# Nanobody design against a Cytophagales transposase

The starting design is a 126-residue nanobody (VHH) that sits on its target mainly through CDR3, with CDR1 holding one edge. The target is a transposase from Cytophagales, possibly a single domain of it. All structures here are computed rather than measured, as is every verdict on whether a mutation helps, harms or preserves binding.

Target sequence: MFDGASFPKALDEQTFESWLENGRHSRIPFNFLLILWDDIEGEYEPVYVSEREEIHKYDRYTNTPGRQLLVAAYDLYSESRLV

Starting nanobody: QVQLQESGGGLVQAGGSLRLSCAASGGTFSRYDVAWFRQAPGKAREFAAGINSADGSTDYEDSVKGRFTISRDNAKNTMYLQMNSLKPEDTAVYYCAAIRLSYLGFDLSRLNFDYWGKGTQVTVSS

In silico complex, binder last:
């Protein structure tokens, strides 16, 4: 269940729902929406993957400057939070 | 986060040309899918042209193909829309839009974009 207030920098629900809709309309059969925080640009970034095991490729290396931090991962269709 | 500002709108006679600009600040424009949308009086906002950030490929609404050319200058953090052979039907407020994506599978005409400019008016007289 989406809870934008739990994010370190707030993410509004309309933006989250837009990202779900975008992923669902992709020609690539994505199954998961990841939400990353980009420390350099100071913004959230949506990332889409097809396989659950791909989520681990986005684990943040918290001690490396400029790396994107994985904040959350969702099943694109059920909207269940996995991370 | 990125902010967008359009310029270059105005009044032009049918058959004429106009070049719109969209300057970006607060972000690196090359990381974004970018697009021009337009909204004619009394109509819904519609996709006109877009650039996919993943490969630089372009897409156009059928009614503008061959007349409009979208381009981007990454050094200036600016996107352009060259509009040739303008028709009265092209009269609209033109908006630039951006979203931080880098994938080939998205149809830019159906994307919900996150960032929008305030728009610039283009009026084509007959």
């Amino acid at each position: 269940m989406f809870d934008g207030a739990s994010f370190p920098k707030a993410l509004d629900e309309q933006t989250f729902e837009s990202w779900l809709e975008n992923g669902r309309h992709s020609r690539i059969p994505f199954n998961f929406l990841l939400i990353l925080w980009d420390d350099i640009e100071g913004e959230y970034e949506p990332v889409y993957v097809s396989e659950r095991e791909e989520i681990h490729k986005y684990d943040r290396y918290t001690n490396t400057p400029g790396r994107q931090l994985l904040v959350a991962a969702y099943d694109l269709y059920s909207e269940s939070r996995l991370v | 986060q990125v902010q967008l500002q359009e310029s270059g709108g105005g009044l032009v006679q049918a058959g004429g040309s106009l070049r719109l600009s969209c300057a970006a600040s607060g972000g690196t424009f090359s990381r974004y899918d970018v697009a021009w949308f337009r909204q004619a009086p009394g109509k819904a906002r519609e996709f006109a042209a877009g650039i996919n950030s993943a490969d630089g490929s372009t897409d156009y609404e059928d009614s503008v193909k061959g007349r409009f050319t979208i381009s981007r200058d990454n050094a200036k953090n600016t996107m352009y829309l060259q509009m040739n052979s303008l028709k009265p039907e092209d009269t609209a407020v033109y908006y630039c839009a951006a979203i931080r994506l880098s994938y080939l599978g998205f149809d830019l005409s159906r994307l919900n974009f996150d960032y929008w400019g305030k728009g610039t008016q283009v009026t084509v007289s007959s």

Numbering runs sequentially along each chain, not by an antibody scheme.

The binder's Thr28, Arg31 and Tyr32 (CDR1) and Arg100 and Tyr115 (CDR3) face an acidic patch formed by the target's Asp38, Glu41, Glu43 and Glu45. Leu101, Tyr103 and Phe106 of CDR3 gather around the target's Tyr48, the latter two also reaching its Phe30. The binder's Leu111, Asn112 and Asp114 lie along the target helix bearing Trp19, Glu21 and Asn22.

Each step mutates the reference, meaning the best design so far, and is compared with it. The starting design is the first reference.

## Step 1: R100S/D107Y/R110I

R100S/D107Y/R110I appears highly detrimental to predicted binding. In the reference, Arg100 forms salt bridges with the target's Asp38, Glu43 and Glu45, while Asp107 and Arg110 only graze the target. The variant has no reliable pose. Serine may be too short to cover the acidic patch, though the three mutations cannot be separated.

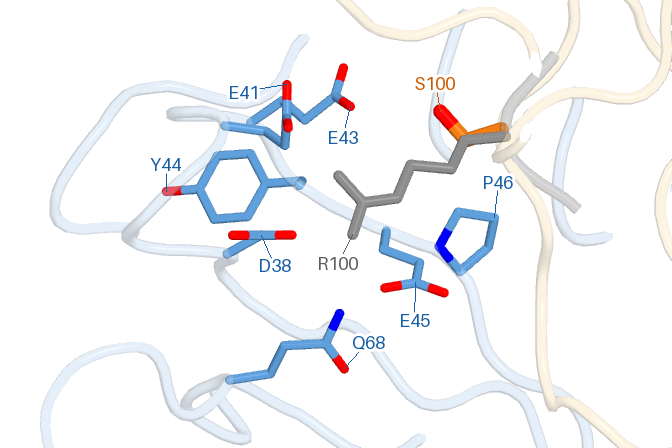
R100S laid onto the reference pose near target Asp38, Glu43 and Glu45, with the old side chain gray, the new one orange and target residues blue. In every panel, a dashed line is a polar contact in that particular model; a bond that most other predictions lack is treated as absent in the text.

## Step 2: T28R/Y32H/I99T

I'd call T28R/Y32H/I99T a heavy loser for predicted binding. Thr28 and Tyr32 hydrogen-bond to the target's Glu41 and Glu43, and Ile99 brushes its helix. Arginine might seem suited to an acidic neighbor, but the variant cannot be placed with confidence. Disturbing both CDR1 hydrogen bonds is a plausible cause.

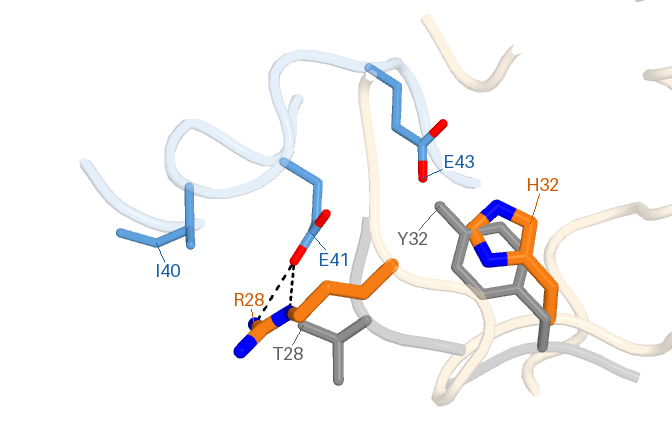
T28R and Y32H beside target Ile40, Glu41 and Glu43.

## Step 3: G105A/Y115L

Carrying G105A/Y115L, the binder is predicted to hold the target far more weakly than the reference does. The backbone of Gly105 hydrogen-bonds to the target's Ser26 and Arg27, an approach that even a methyl group might hinder. Leucine cannot reproduce the hydrogen bond from Tyr115 to target Glu43. No dependable pose emerges to tell these explanations apart.

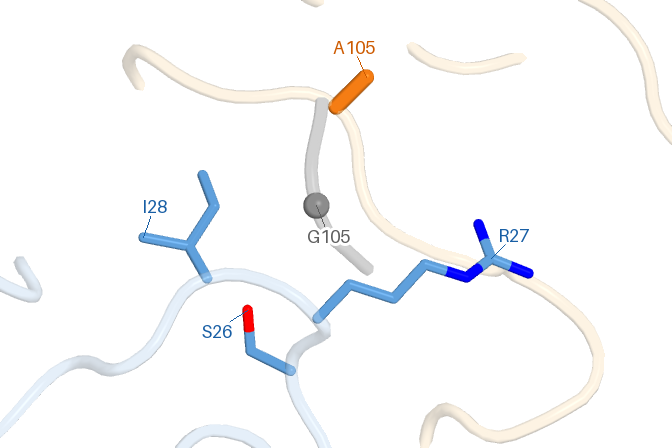
G105A laid onto the reference pose beside target Ser26, Arg27 and Ile28.

## Step 4: I99Y/L111V/Y115F

With I99Y/L111V/Y115F, predicted binding worsens sharply. Phenylalanine keeps the ring of Tyr115 but lacks the hydroxyl for target Glu43. Valine shortens a side chain resting on target Asn22, and tyrosine adds bulk at position 99 nearby. The pose is uncertain, so any of these could be responsible.

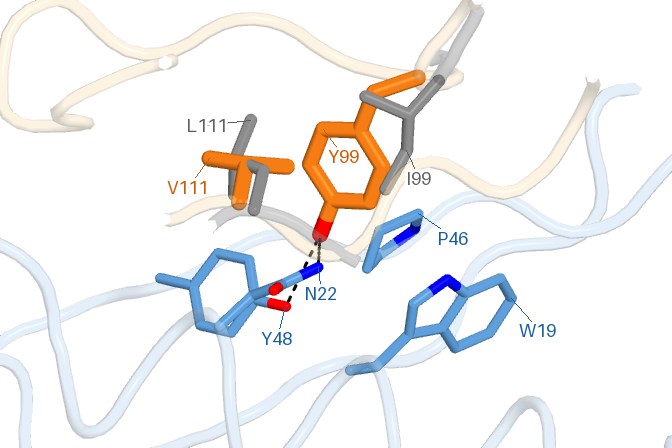
I99Y and L111V near target Trp19, Asn22, Pro46 and Tyr48.

## Step 5: N112R/Y115G

N112R/Y115G appears very damaging to computed binding. Asn112 hydrogen-bonds to Glu21 and Asn22 on the target helix, and glycine removes the entire Tyr115 side chain from target Glu43. With no trustworthy pose, it is unclear whether arginine fits poorly or simply cannot offset that loss.

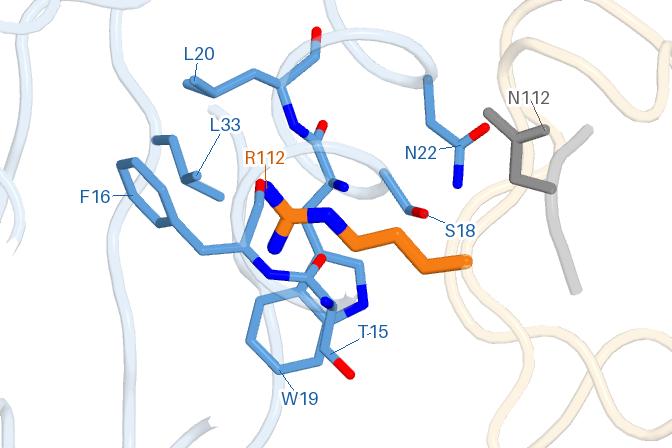
N112R laid onto the reference pose near target Ser18, Trp19 and Asn22.

## Step 6: I99W/F106W

I'd count I99W/F106W as a major loss for predicted binding. Trp99 gains packing on the target's Trp19 and Pro46, and Leu101 also reaches Pro46. However, Trp106 keeps target Asn22, Ser26 and Tyr48 while giving up Phe30. Farther off, the binder's Thr28 lets go of Glu41 and its Arg100 of Asp38. The larger rings may keep the binder from seating across the whole site.

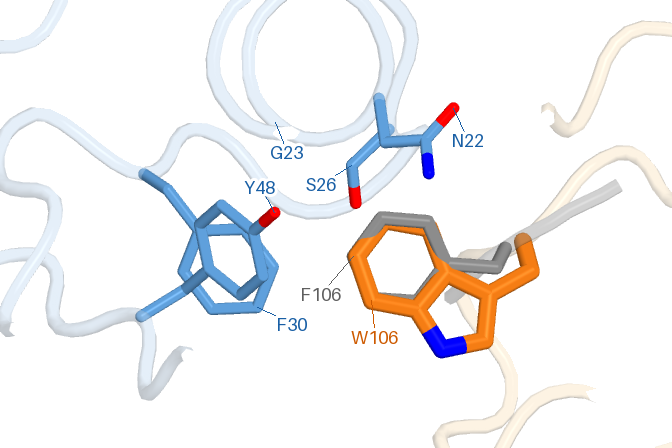
F106W among target Asn22, Ser26, Phe30 and Tyr48.

## Step 7: R31K/Y32L/L111I

With R31K/Y32L/L111I, the modelled interaction is much weaker than that of the reference. Lys31 preserves the salt bridge to target Asp38, Ile111 still rests on Asn22, and Arg100 adds packing on Glu41. Leu32, though, makes no lasting contact where tyrosine hydrogen-bonded to target Glu43. That missing bond is the likeliest cause.

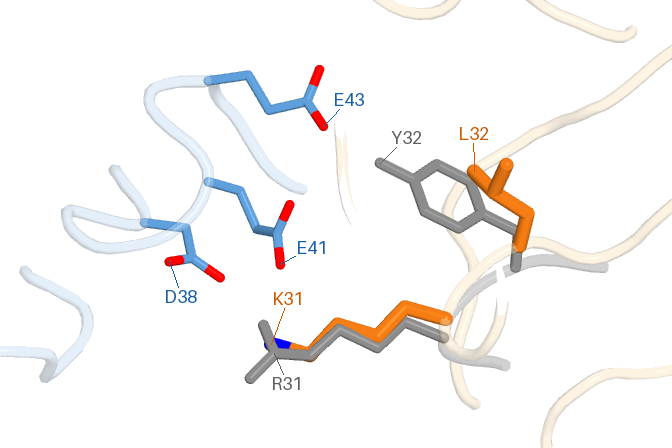
R31K and Y32L facing target Asp38, Glu41 and Glu43.

## Step 8: F106Y/R110F

For F106Y/R110F, the prediction is that binding falls steeply. Phe106 nestles among the target's Asn22, Ser26, Phe30 and Tyr48, whereas Arg110 only skims His25. The variant yields no convincing pose. An added hydroxyl may be hard to accommodate at 106, although R110F could also contribute.

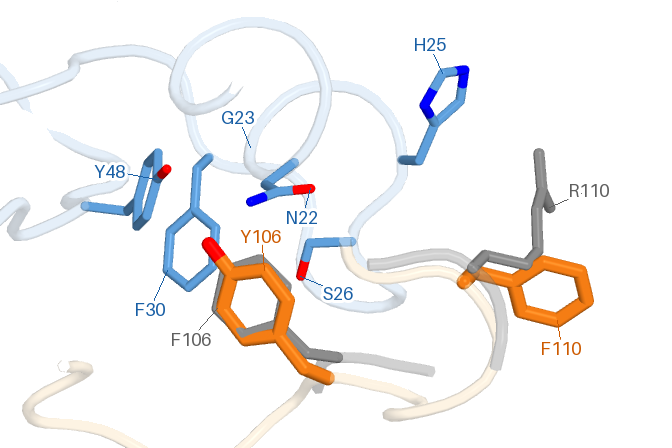
F106Y and R110F near target Asn22, His25, Ser26, Phe30 and Tyr48.

## Step 9: G105Y/D114W

G105Y/D114W appears strongly unfavorable for predicted binding. It puts a large ring where Gly105 runs close to the target loop, and replaces Asp114, which accepts a hydrogen bond from target Trp19. Crowding at either site is plausible, but the pose is too doubtful to confirm it.

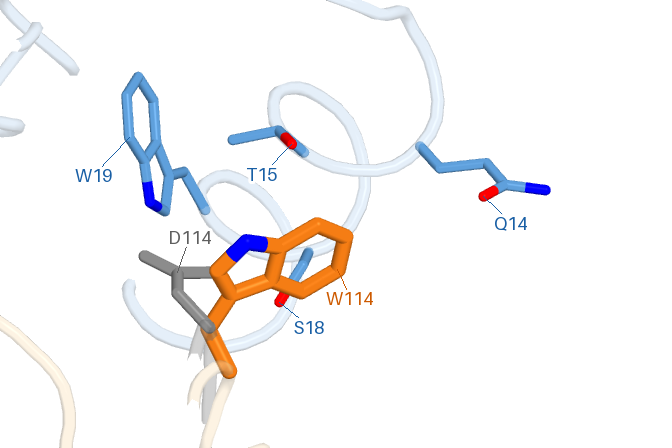
D114W beside target Thr15, Ser18 and Trp19.

## Step 10: G26N/R100H/F106Y

I'd call G26N/R100H/F106Y a big loser for modelled binding. The binder's Gly26 hardly reaches target Glu41. Histidine is shorter than Arg100 and mostly neutral, so it may cover the acidic patch less well. F106Y again belongs to a variant with no settled pose, which adds suspicion without isolating it.

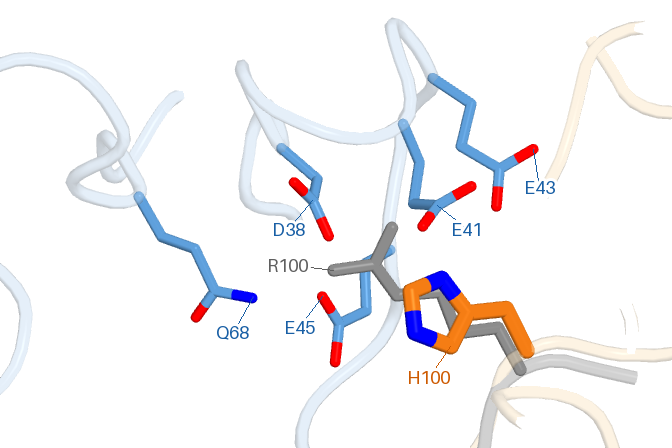
R100H near target Asp38, Glu41, Glu43 and Glu45.

## Step 11: Y32F/L111Q/D114L

Carrying Y32F/L111Q/D114L, the binder is expected to bind far less well than the reference. Phe32 and Leu114 lack the polar groups that hydrogen-bonded to the target's Glu43 and Trp19, and Gln111 replaces a nonpolar contact with Asn22. No credible pose is found, perhaps because both ends of the interface lose an anchor.

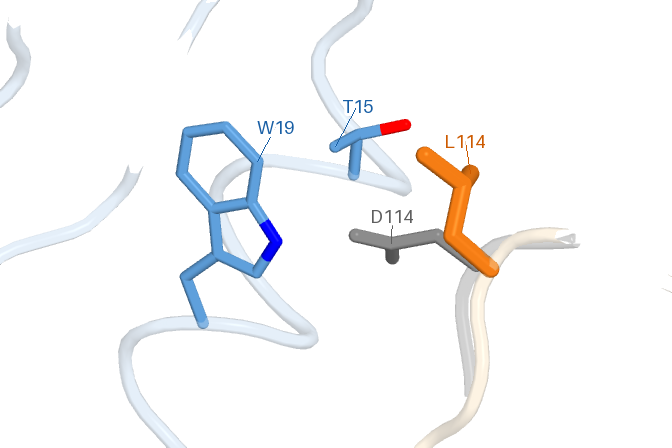
D114L laid onto the reference pose beside target Thr15 and Trp19.

## Step 12: Y32F/R100L/N112T

With Y32F/R100L/N112T, computed binding drops a long way. Phe32 merely grazes the target's Glu41 and Glu43. Leu100 packs on Glu41 and Glu45 but loses Asp38 and the salt bridges. Thr112 touches target Ser18 and keeps the backbone bond to Asn22, but not asparagine's side-chain bonds. The binder's Arg31 picks up contacts with Glu41 and Glu45, apparently too little to compensate.

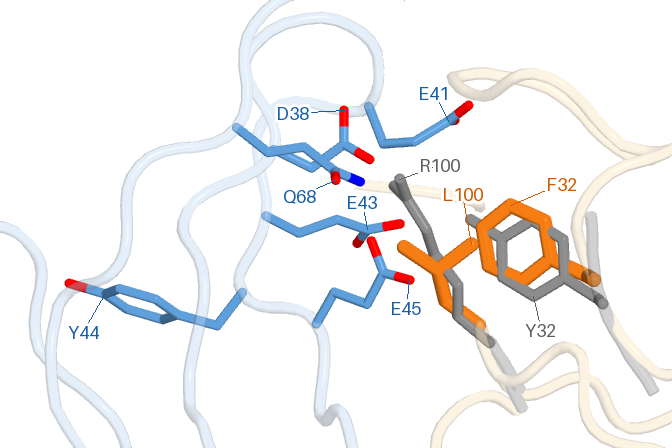
R100L and Y32F against target Asp38, Glu41, Glu43 and Glu45.

## Step 13: Y103T/R110Y/N112Y

Y103T/R110Y/N112Y appears beneficial to predicted binding. Thr103 retains tyrosine's packing on the target's Phe30 and Tyr48 and the hydrogen bond to the Tyr48 backbone, so a ring seems unnecessary there. Tyr110 only brushes target Asn22. Tyr112 trades asparagine's side-chain hydrogen bonds for packing along Ser18, Glu21 and Asn22, keeping the backbone bond to Asn22.

Elsewhere, the binder's Ser102 gains a hydrogen bond to Glu45 and Arg100 swaps Glu43 for Glu41, while Arg31 loses Asp38 and Gly105 loses Ser26. A flat ring covering the helix is a reasonable explanation for the gain, though no mutation is isolated. This variant becomes the reference.

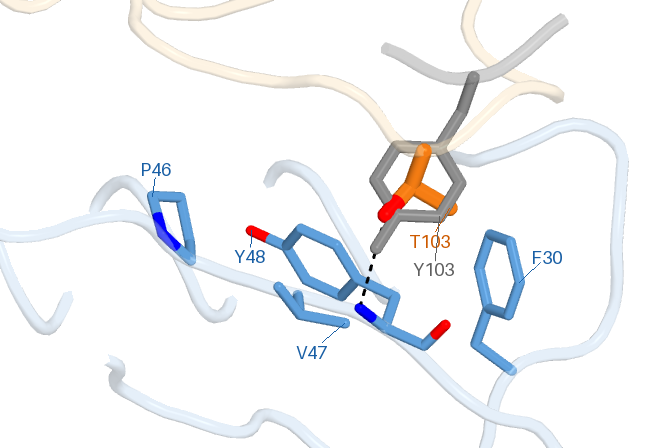
Y103T beside target Phe30, Pro46, Val47 and Tyr48.

## Step 14: D33T/R100F

I'd call D33T/R100F a winner for predicted binding. Phe100 gives up arginine's salt bridges but packs across the target's Asp38, Glu41, Glu43 and Glu45, and the binder's Arg31 regains its salt bridge to Asp38. Broad coverage may matter more than charge at 100, which fits the poor results of variants with the smaller serine, histidine and leucine. Neither Asp33 nor Thr33 makes steady contact, but removing a negative charge near an acidic surface could also help. Both mutations join the reference.

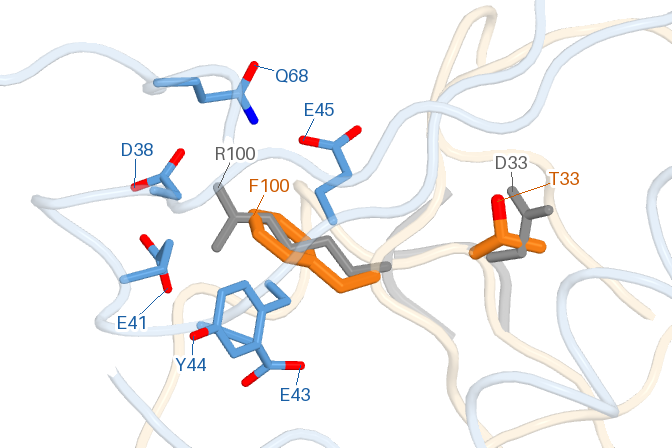
R100F and D33T near target Asp38, Glu41, Glu43 and Glu45.

## Step 15: R31Y/I99M/D114F

Carrying R31Y/I99M/D114F, the binder has a much weaker predicted interaction than the reference. Tyrosine cannot form the salt bridges of Arg31 with target Asp38 and Glu41, nor phenylalanine the hydrogen bond of Asp114 with Trp19. Ile99 has little contact to lose. The pose is unresolved, so blaming the polar losses is an inference.

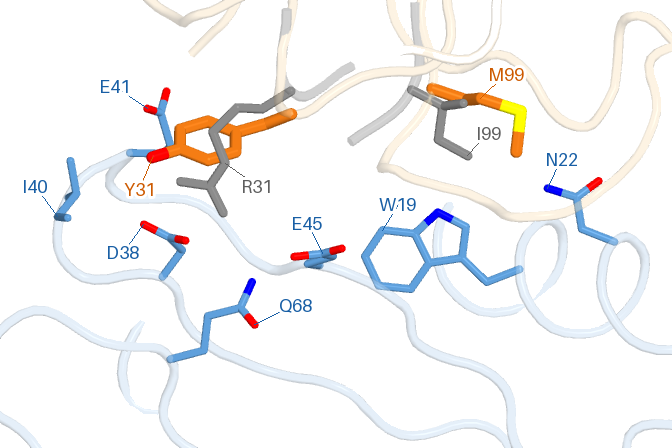
R31Y and I99M laid onto the reference pose near target Trp19, Asn22, Asp38 and Glu41.

## Step 16: T103I/F106L/D114N

For T103I/F106L/D114N, modelled binding worsens greatly. Ile103 still packs on the target's Phe30 and Tyr48, and Asn114 hydrogen-bonds to both Ser18 and Trp19. Leu106, however, keeps none of phenylalanine's contacts. The pose shifts, and Ser102 loses its bond to target Glu45. The vacated space around 106 is the leading suspect.

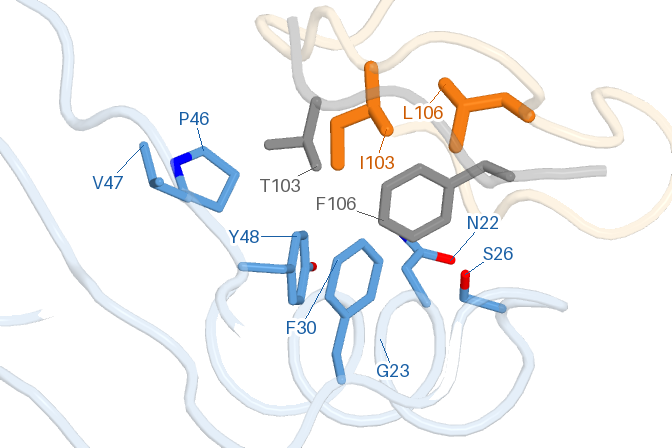
F106L and T103I near target Asn22, Ser26, Phe30 and Tyr48.

## Step 17: L101F/L104F/F106Q

L101F/L104F/F106Q appears severely detrimental to predicted binding. Phe101 stays on target Tyr48, and Phe104 remains peripheral, like the leucine before it. Gln106 exchanges all the ring's packing for a hydrogen bond to target Ser26, and Gly105 loses its backbone bond to Arg27. A polar contact seems a poor substitute for filling this site.

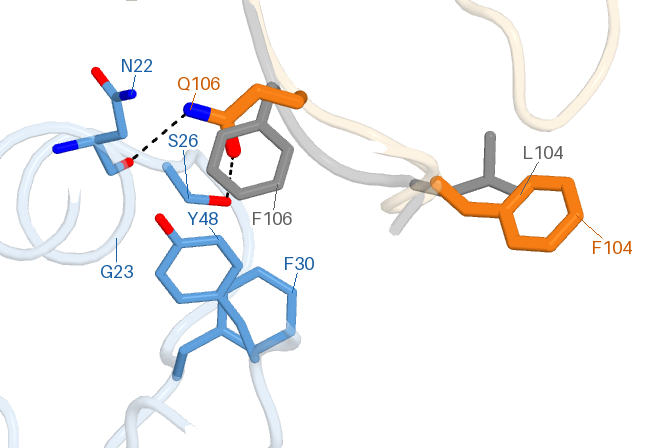
F106Q and L104F near target Asn22, Ser26, Phe30 and Tyr48.

## Step 18: L101Y/L104Y/F106I

I'd call L101Y/L104Y/F106I a heavy loser for expected binding. The tyrosines contact the same target residues as the leucines did. Ile106 packs on the target's Asn22, Ser26 and Tyr48 but misses Phe30. The binder's Gly105 regains its bond to Ser26, while Arg31 loses Glu41. These modest changes only partly explain so large a drop, though the lost Phe30 contact echoes step 6.

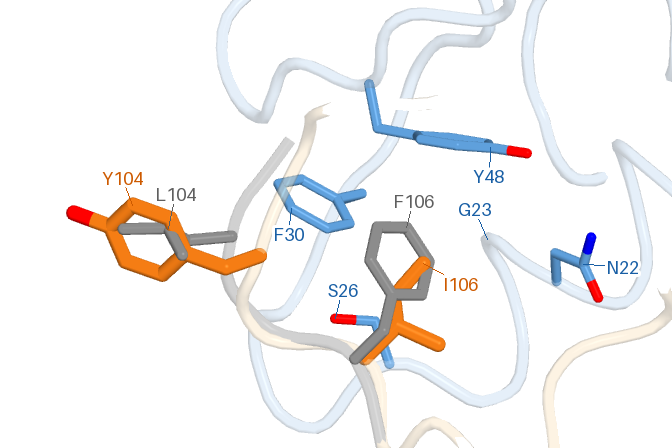
F106I and L104Y near target Asn22, Ser26, Phe30 and Tyr48.

## The best design

The best design comes from step 14 and carries D33T/R100F/Y103T/R110Y/N112Y. It is predicted to bind far better than the starting design, with a confidently modelled interface.

Final nanobody: QVQLQESGGGLVQAGGSLRLSCAASGGTFSRYTVAWFRQAPGKAREFAAGINSADGSTDYEDSVKGRFTISRDNAKNTMYLQMNSLKPEDTAVYYCAAIFLSTLGFDLSYLYFDYWGKGTQVTVSS

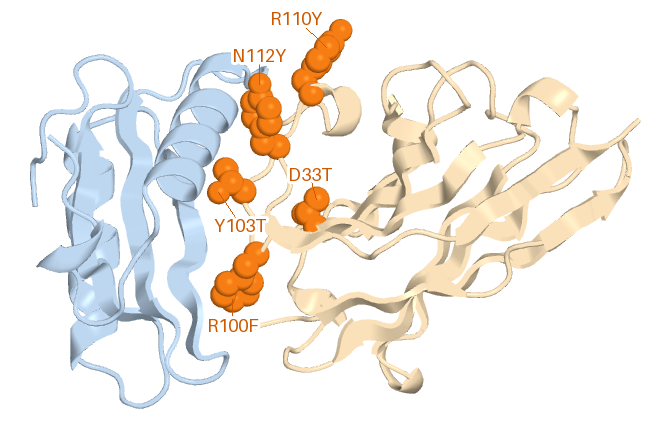
The final complex, with the target pale blue, the binder pale orange and side chains that differ from the start as orange spheres.

## What this target wants

Because every step combines mutations, preferences at single positions are inferences.

At the target's acidic patch, the predictions favor a broad phenylalanine ring at binder position 100, surrounded by polar partners. Arg31 pairs with Asp38 and Glu41, Thr28 bonds to Glu41, Ser102 to Glu45, and Tyr32 and Tyr115 to Glu43. Every variant that replaces either tyrosine fares much worse.

Around the target's Phe30 and Tyr48, they favor Phe106, flanked by Leu101 and Thr103. Variants with larger, aliphatic or more polar residues at 106 all lose heavily, and wherever a pose is available, that residue no longer packs on Phe30. Gly105 lets the binder backbone meet target Arg27, with which Asp107 also forms a salt bridge in the final model.

Along the target helix, they favor Tyr112 lying across Ser18, Glu21 and Asn22, Leu111 on Asn22, and Asp114 hydrogen-bonding to Trp19.

The predictions argue against replacing Phe106, adding a side chain at 105, shrinking the residue at 100, or exchanging the polar groups at 31, 32, 114 and 115 for nonpolar bulk.